Side-chain changes in an antibody Fv against CpcD

The target is CpcD from Cyanobacteriota, possibly a single domain of the protein.

Target sequence: MTHTYTPDSYRPYIIVASFPGQLPRAICRLYNQIDADDQVRFLQRQVGQGSFFVVFDPPQVLSEQK

Starting Fv, numbered sequentially along each chain: VH: EVQLVQSGAEVKKPGASVKVSCKASGYTSNILMLHWVRQAPGQGLEWIGGINLKFGVPKYRQKFQGRVTMTADTSTSTVYMELSSLRSEDTAVYYCARGGFYDSSGALLRYLAVWGQGTLVTVSS VL: DVQVTQSPSSLSASVGDRVTITCRSSQSLLASLGKNDLSWYLHKPGKAPQLLIYEGSNRASGVPDRFSGSGSGTDFTLTISSLQPEDFATYYCMQMYDSPSTFGQGTKVEIK

The predicted pose of the binder on its target:
């Protein structure tokens, strides 16, 4: 009775892009929050007129973790 | 394979405008940044600005603000750089390059891995 | 703006020589997770620039192992362990840590 994620499938941190006049969009999922925050820094500095932020969206069912 | 193909060389007079195109092929990234870099004769490389191909949102180096316009046509995967009020010091080879995008593995590329062949723009009277 | 300054501006060398080029940034380019937003390019007249090194020390695909990058934060070095005839070119470092992205002034490597 084990329900595990492989390292490549557990990516709860979503980077969201929001541009004026457009709906917000998820653009990438990552497993590491520090990496996600750093990518937001890069995108915010390099891409004009938008905002980028991280949303935490973990897997729904974690009751069977070991 | 990813390639960037630019429009051909241009000869312009001072005060005119030039519009250079850069067509990207072989990509499916959620975000694609195309950057424009130039090299004037005897000078180094100079970053002009960049545009997100998918959202069409540009960012320009302040030196070029007001004279440069970058646009994107997502249906043809082509970006354009238009430089107006040309001066002789704008004579240069103009390159487009890819950077600041996610590949299929989710890695963010913080470097200019793929370059177009360059477009020579000559401004002379 | 973040400035990156290369040294030397030019050098003369022979085939087989070890060549080192330095790049110094006005502020740290060290991002999270030990990554530096610093890359190195080779540029020959009439050709597009070519990526050599990314993130300070990673060799790009297809780049010979005689090219290596080292350093972190503000000080970076490109090393060519044994210079070959095709390596006579101008080399640029570039930062993408902050906007505008900026290149060093270039280092021209010439035949002695």
């Amino acid at each position: 009775m084990t329900h595990t994620y492989t390292p490549d499938s557990y990516r709860p941190y979503i980077i969201v892009a929001s541009f004026p006049g457009q709906l917000p969009r998820a653009i990438c999922r990552l497993y590491n929050q520090i990496d996600a925050d750093d990518q937001v820094r890069f995108l915010q500095r390099q891409v004009g007129q938008g905002s980028f932020f991280v949303v935490f969206d973990p897997p729904q069912v974690l009751s069977e973790q070991k | 394979e990813v390639q960037l193909v630019q429009s051909g060389a241009e000869v312009k007079k001072p005060g005119a405008s030039v519009k250079v195109s850069c067509k990207a092929s072989g990509y499916t990234s959620n975000i694609l940044m195309l950057h424009w870099v130039r090299q004037a004769p005897g000078q180094g490389l100079e970053w002009i600005g960049g545009i997100n191909l998918k959202f069409g949102v540009p960012k320009y180096r302040q030196k070029f603000q007001g004279r440069v316009t970058m646009t994107a046509d997502t249906s043809t995967s082509t970006v354009y750089m238009e430089l107006s009020s040309l001066r002789s010091e704008d004579t240069a080879v103009y390159y487009c390059a890819r950077g600041g995008f996610y590949d299929s593995s989710g890695a963010l590329l913080r470097y200019l891995a793929v370059w177009g062949q360059g477009t020579l723009v000559t401004v002379s009277s | 703006d973040v400035q990156v300054t290369q040294s030397p501006s030019s050098l003369s060398a022979s085939v087989g020589d070890r060549v080192t080029i330095t790049c110094r940034s006005s502020q740290s380019l060290l991002a999270s997770l030990g990554k530096n937003d610093l890359s190195w390019y080779l540029h020959k007249p009439g050709k597009a620039p070519q990526l050599l090194i990314y993130e300070g020390s990673n060799r790009a695909s297809g780049v010979p192992d005689r090219f290596s990058g080292s350093g972190s934060g503000t000080d970076f070095t490109l090393t060519i362990s044994s210079l070959q005839p095709e390596d006579f070119a101008t080399y640029y470092c570039m930062q993408m840590y902050d906007s505008p992205s900026t290149f060093g002034q270039g280092t021209k490597v010439e035949i002695k």

All structures and binding effects described here come from computation, not experiment.

1. The first candidate carries heavy R110K, with the starting design as the reference. In CDR-H3, heavy Arg110 forms a salt bridge with target Asp38 and rests against target Phe42, close to the like charge of target Arg41. For this variant, predicted affinity declines. No reliable bound structure emerges, so the new contacts are unknown. Lysine keeps the charge, which suggests that arginine's flat, hydrogen-bonding guanidinium group also matters.

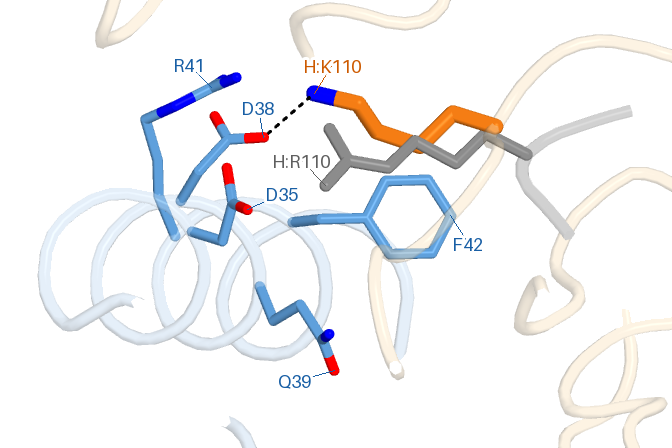
Heavy R110K, with the old side chain in gray, the new in orange, and target Asp35, Asp38, Gln39, Arg41 and Phe42 in blue. The close-ups each come from a single predicted structure, whose polar contacts are dashed; the description keeps to bonds found in a majority of the models.

2. Heavy R110W replaces the same arginine, the partner of target Asp38 and Phe42, with a large aromatic residue. It yields a binder expected to grip the target far less firmly than the reference. The binding geometry is uncertain, but tryptophan cannot form a salt bridge and may be too bulky here.

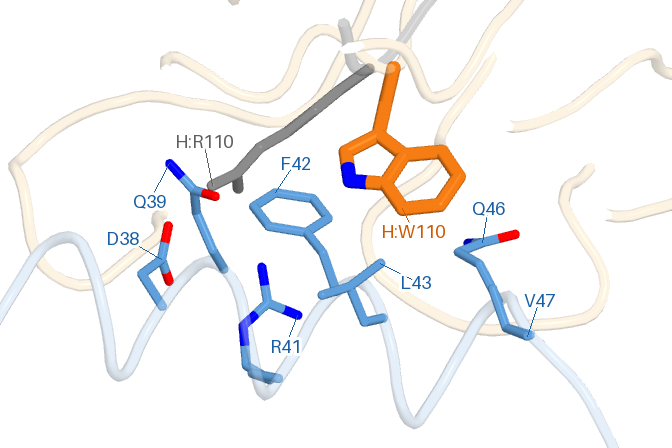
Heavy R110W among target residues including Asp38, Arg41, Phe42 and Gln46.

3. Heavy R110H puts a smaller ring where arginine meets target Asp38 and Phe42. The mutation makes predicted binding much weaker, again without a dependable structure. Histidine is short and mostly neutral. Taken together, the substitutions suggest that this site needs reach, positive charge and a flat group at once, and heavy Arg110 stays.

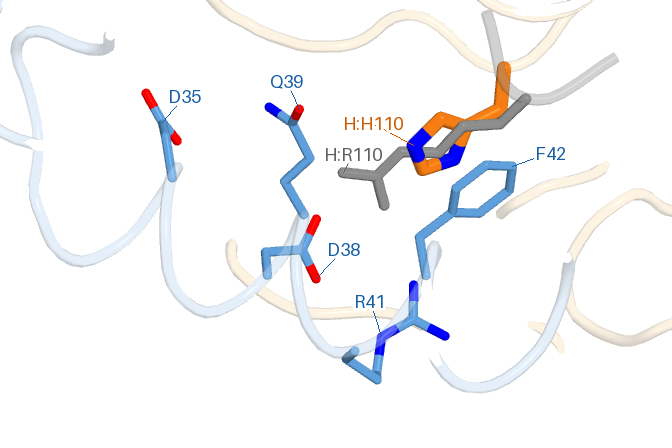
Heavy R110H beside target Asp35, Asp38, Gln39, Arg41 and Phe42.

4. Light K35Y changes a CDR-L1 lysine that has no lasting contact with the target. Set against the reference, this candidate is predicted to bind less well. The tyrosine finds no stable partner either, so the contacts do not explain the loss.

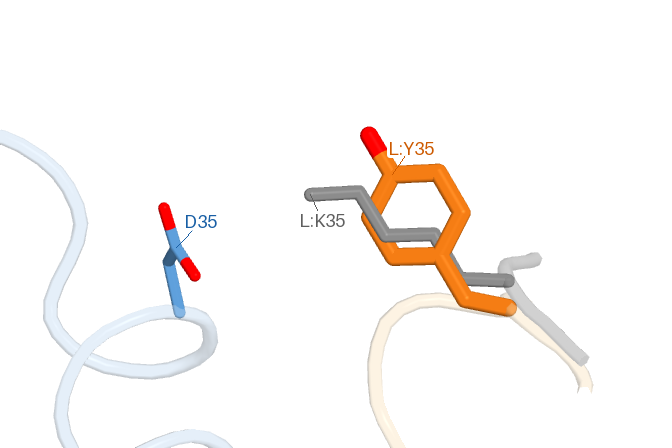
Light K35Y with target Asp35.

5. Light S99D introduces a negative charge in CDR-L3, where the serine only grazes target Arg45 and Gln46. For modelled binding, the mutation is very harmful. An acid near an arginine looks attractive, but no trustworthy structure is available to show such a pairing. The position may favor a small, uncharged side chain.

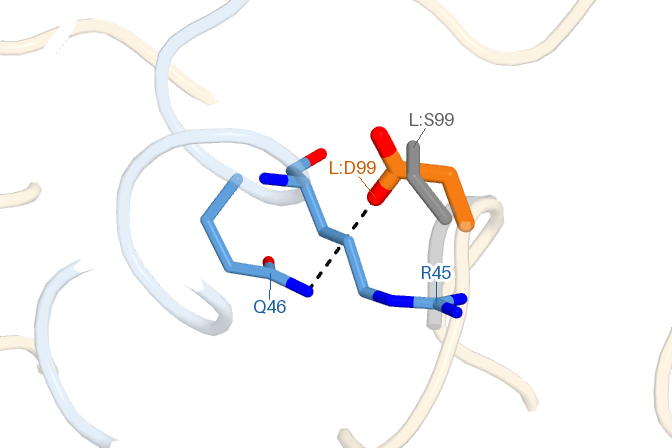
Light S99D beside target Arg45 and Gln46.

6. Heavy Y102D replaces a CDR-H3 tyrosine that lies against target Ile27, Cys28, Gln39 and Leu43 and hydrogen-bonds to that glutamine. Compared with the reference, it is predicted to reduce affinity. The aspartate holds no steady contact, and the interface rearranges: heavy Ser104 gains a backbone hydrogen bond to target Arg11, for example, while light Ser32 loses one to target Asp38. A short, charged group probably cannot cover this largely nonpolar patch as the ring does.

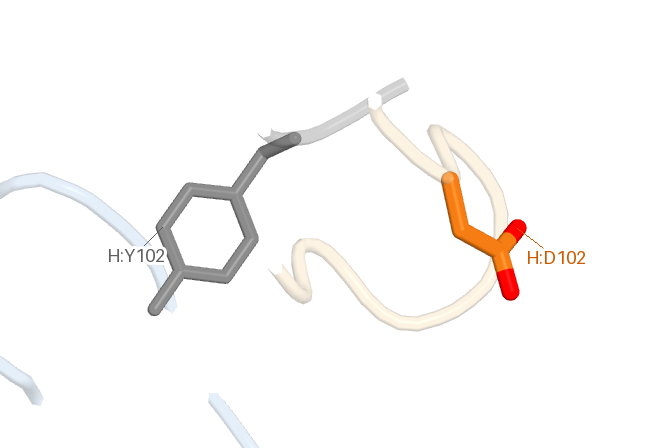
Heavy Y102D, with the old binder laid onto the new pose and no target residue close enough to be drawn.

7. Light S99R returns to the serine that brushes target Arg45 and Gln46, this time with a long, positive side chain. For this variant, computed affinity falls. The arginine hydrogen-bonds to the backbone of target Gln44 and Arg45, and light Tyr97 gains a backbone bond to the latter. However, heavy Lys59 loses its own bond to target Arg45, whose positive charge now lies near heavy Arg110. With either charge disfavored at light position 99, serine may simply disturb its neighbors least.

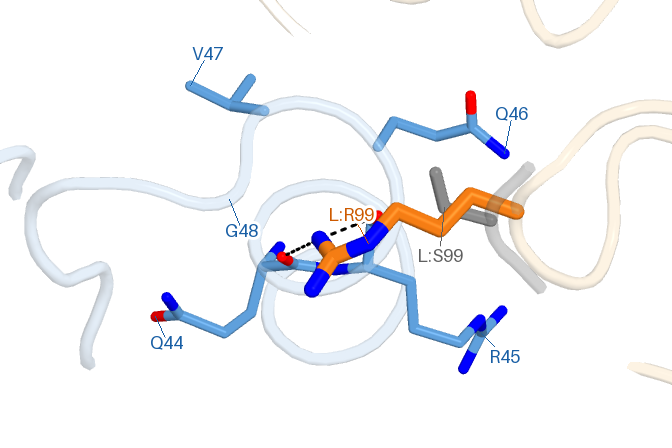
Light S99R with the target stretch from Gln44 to Gly48.

8. Heavy V57D alters a CDR-H2 valine that touches target Phe19, Gly48 and Gln49. The resulting binder is expected to hold the target less firmly than the reference. Aspartate keeps those contacts, reaches target Val47, and hydrogen-bonds to the backbone of target Gly48, Gln49 and Gly50. Elsewhere, light Asp98 gains a salt bridge to target Arg45, while light Ser32 and Met96 lose backbone hydrogen bonds. The cost of stripping water from a charge beside target Phe19 may outweigh the new bonds.

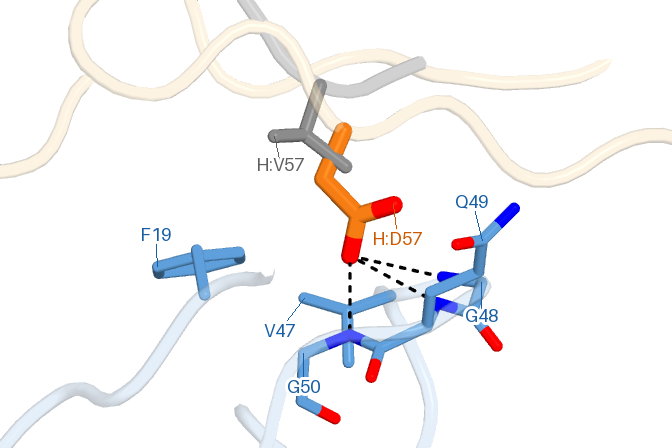
Heavy V57D beside target Phe19, Val47, Gly48, Gln49 and Gly50.

9. Light Y97L changes a CDR-L3 tyrosine that leans on target Arg41 and makes a backbone hydrogen bond to it. The mutation makes modelled binding much weaker. The complex cannot be placed with confidence, so any explanation is tentative. A branched, purely nonpolar side chain may be a poor neighbor for the target's charged arginine.

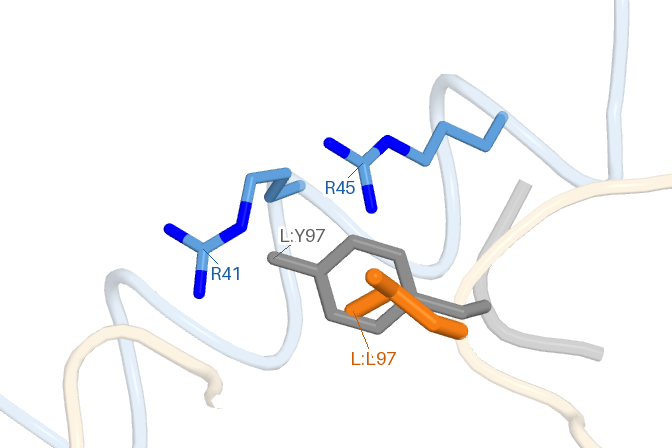
Light Y97L with target Arg41 and Arg45.

10. Light Y97N swaps the same tyrosine, in contact with target Arg41, for a small amide. This candidate and the reference come out about equal in predicted binding. Light Asn97 makes a backbone hydrogen bond to target Arg45 instead, and light Asp98 gains a salt bridge to that arginine. These contacts may offset the lost ones, so the ring appears replaceable by a suitable polar group. With no clear gain, the reference keeps tyrosine.

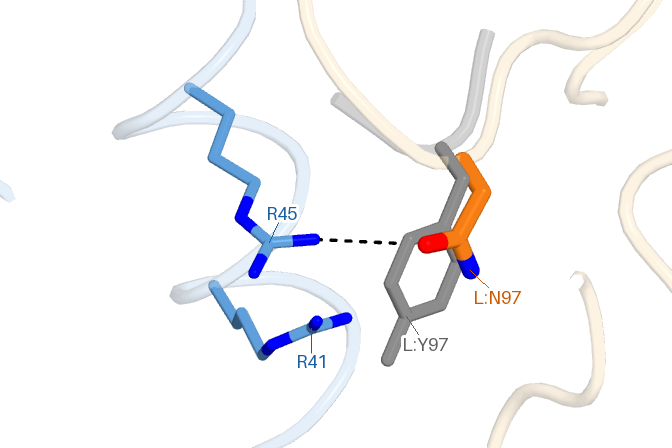
Light Y97N with target Arg41 and Arg45.

11. Heavy L108F enlarges a CDR-H3 leucine that sits against target Gln39 and Phe42. For predicted binding, the mutation is harmful. Phenylalanine touches target Phe42 and Leu43 and makes a backbone hydrogen bond to target Gln39. Light Ser99 settles against target Gln46, but light Ser32 loses its backbone bond to target Asp38. The larger ring may shift how the two chains sit on this target helix.

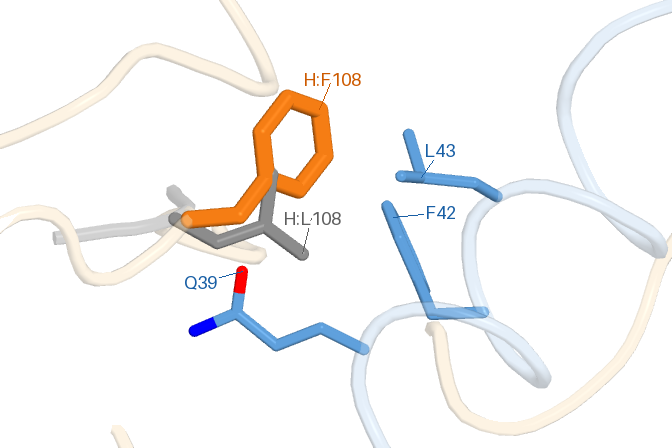
Heavy L108F beside target Gln39, Phe42 and Leu43.

12. Heavy A107N changes a CDR-H3 alanine with no persistent target contact. Compared with the reference, it is predicted to enhance affinity. The asparagine makes no lasting contact itself, but heavy Phe101 now meets target Ile27, heavy Pro58 forms a backbone hydrogen bond to target Gln49, and light Met96 rests on target Gln46. The effect is probably indirect, perhaps through the shape of the loop. This candidate becomes the reference, carrying heavy Asn107 forward.

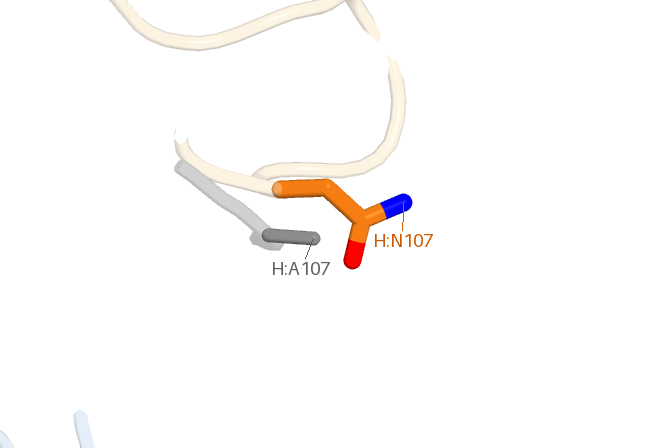
Heavy A107N, with no target residue close enough to be drawn.

13. Light L33I exchanges a CDR-L1 leucine, which touches target Asp35 in the current reference, for its isomer. For this variant, predicted affinity drops sharply. Isoleucine contacts target Ile34, Asp35 and Asp38, but light Ser32 no longer packs against the last of these. Heavy Pro58 and Phe101 also lose their newly gained contacts. Branching closer to the backbone may nudge the whole binder, so that broader local contact comes with a poorer overall fit.

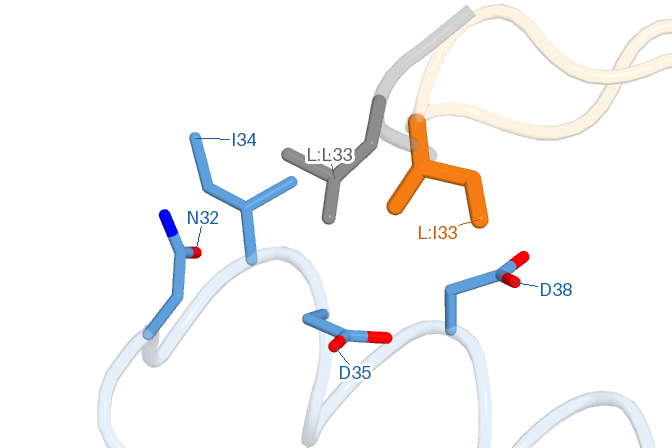
Light L33I beside target Asn32, Ile34, Asp35 and Asp38.

14. Light A31N replaces a CDR-L1 alanine in glancing contact with target Asp38 and Arg41. It yields a binder expected to grip far less firmly than the reference. No dependable structure shows why. One possibility is that the larger side chain crowds these target residues, both of which form salt bridges with the binder.

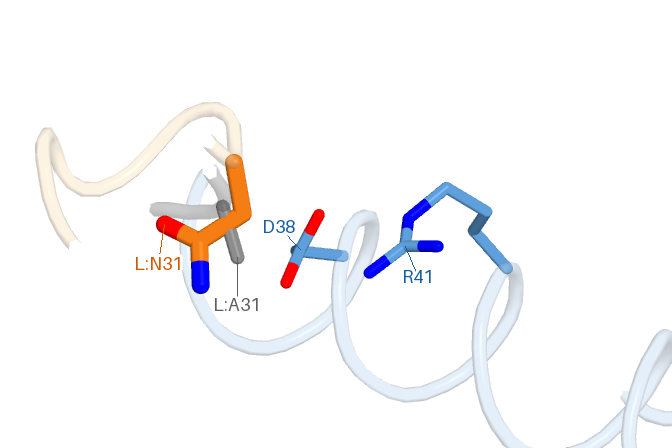
Light A31N with target Asp38 and Arg41.

15. Heavy V57T replaces a methyl group with a hydroxyl in the valine that now touches target Phe19 and Gln49. The mutation makes predicted binding stronger. Threonine stays against target Gln49 and hydrogen-bonds to the backbone of target Gly48, although the contact with target Phe19 lapses and heavy Phe55 loses a backbone bond to target Gln22. Unlike aspartate, it offers a hydrogen bond while keeping valine's shape and neutrality, which probably explains the difference. The mutation is kept.

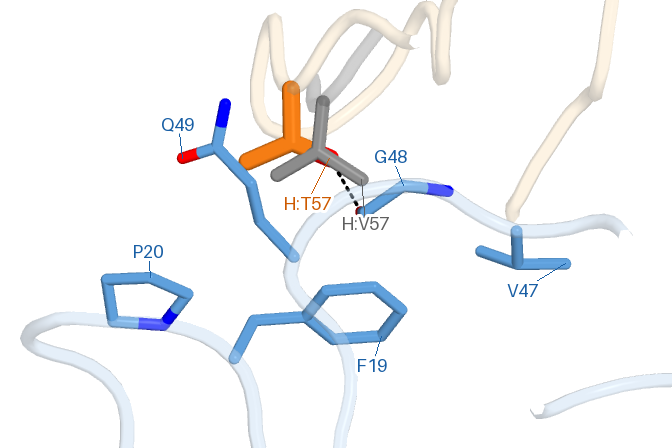
Heavy V57T beside target Phe19, Pro20, Val47, Gly48 and Gln49.

The best design overall is heavy V57T + heavy A107N. It is predicted to bind far better than the start, and its interface is modelled with confidence.

Final sequence: VH: EVQLVQSGAEVKKPGASVKVSCKASGYTSNILMLHWVRQAPGQGLEWIGGINLKFGTPKYRQKFQGRVTMTADTSTSTVYMELSSLRSEDTAVYYCARGGFYDSSGNLLRYLAVWGQGTLVTVSS VL: DVQVTQSPSSLSASVGDRVTITCRSSQSLLASLGKNDLSWYLHKPGKAPQLLIYEGSNRASGVPDRFSGSGSGTDFTLTISSLQPEDFATYYCMQMYDSPSTFGQGTKVEIK

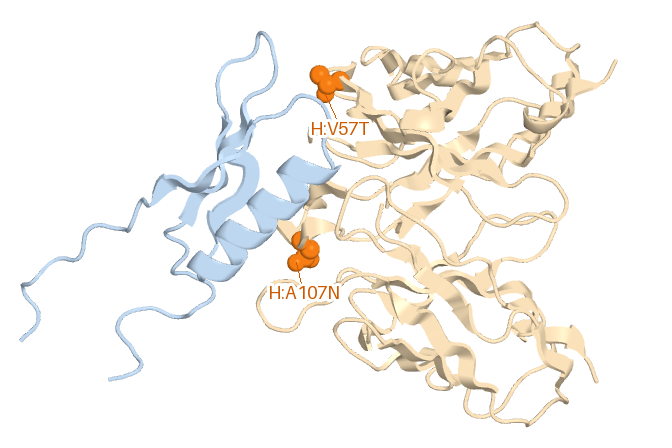
The whole final complex, with the target in pale blue, the binder in pale orange, and the side chains changed by heavy V57T + heavy A107N as orange spheres.

Against CpcD, the predictions favor a binder that covers the nonpolar surface around target Ile27, Phe42 and Leu43 while pairing the nearby charges. In CDR-H3, that means aromatic heavy Tyr102, moderately sized heavy Leu108, and heavy Arg110 bridging to target Asp38, with heavy Asn107 apparently helping indirectly. In CDR-H2, small, neutral heavy Thr57 suits the target backbone at Gly48. In the final model, heavy Phe55 also covers target Phe19, and light Asp37 and Asp98 pair with target Arg41 and Arg45 respectively, though no candidate varies these binder positions.

On the light chain, the predictions favor keeping Ala31 and Ser99 small, retaining Leu33 and Lys35, and using tyrosine or asparagine rather than leucine at position 97. They disfavor aspartate at heavy position 57 or 102, either charge at light position 99, a bulky ring at heavy position 108, and even a conservative replacement of heavy Arg110.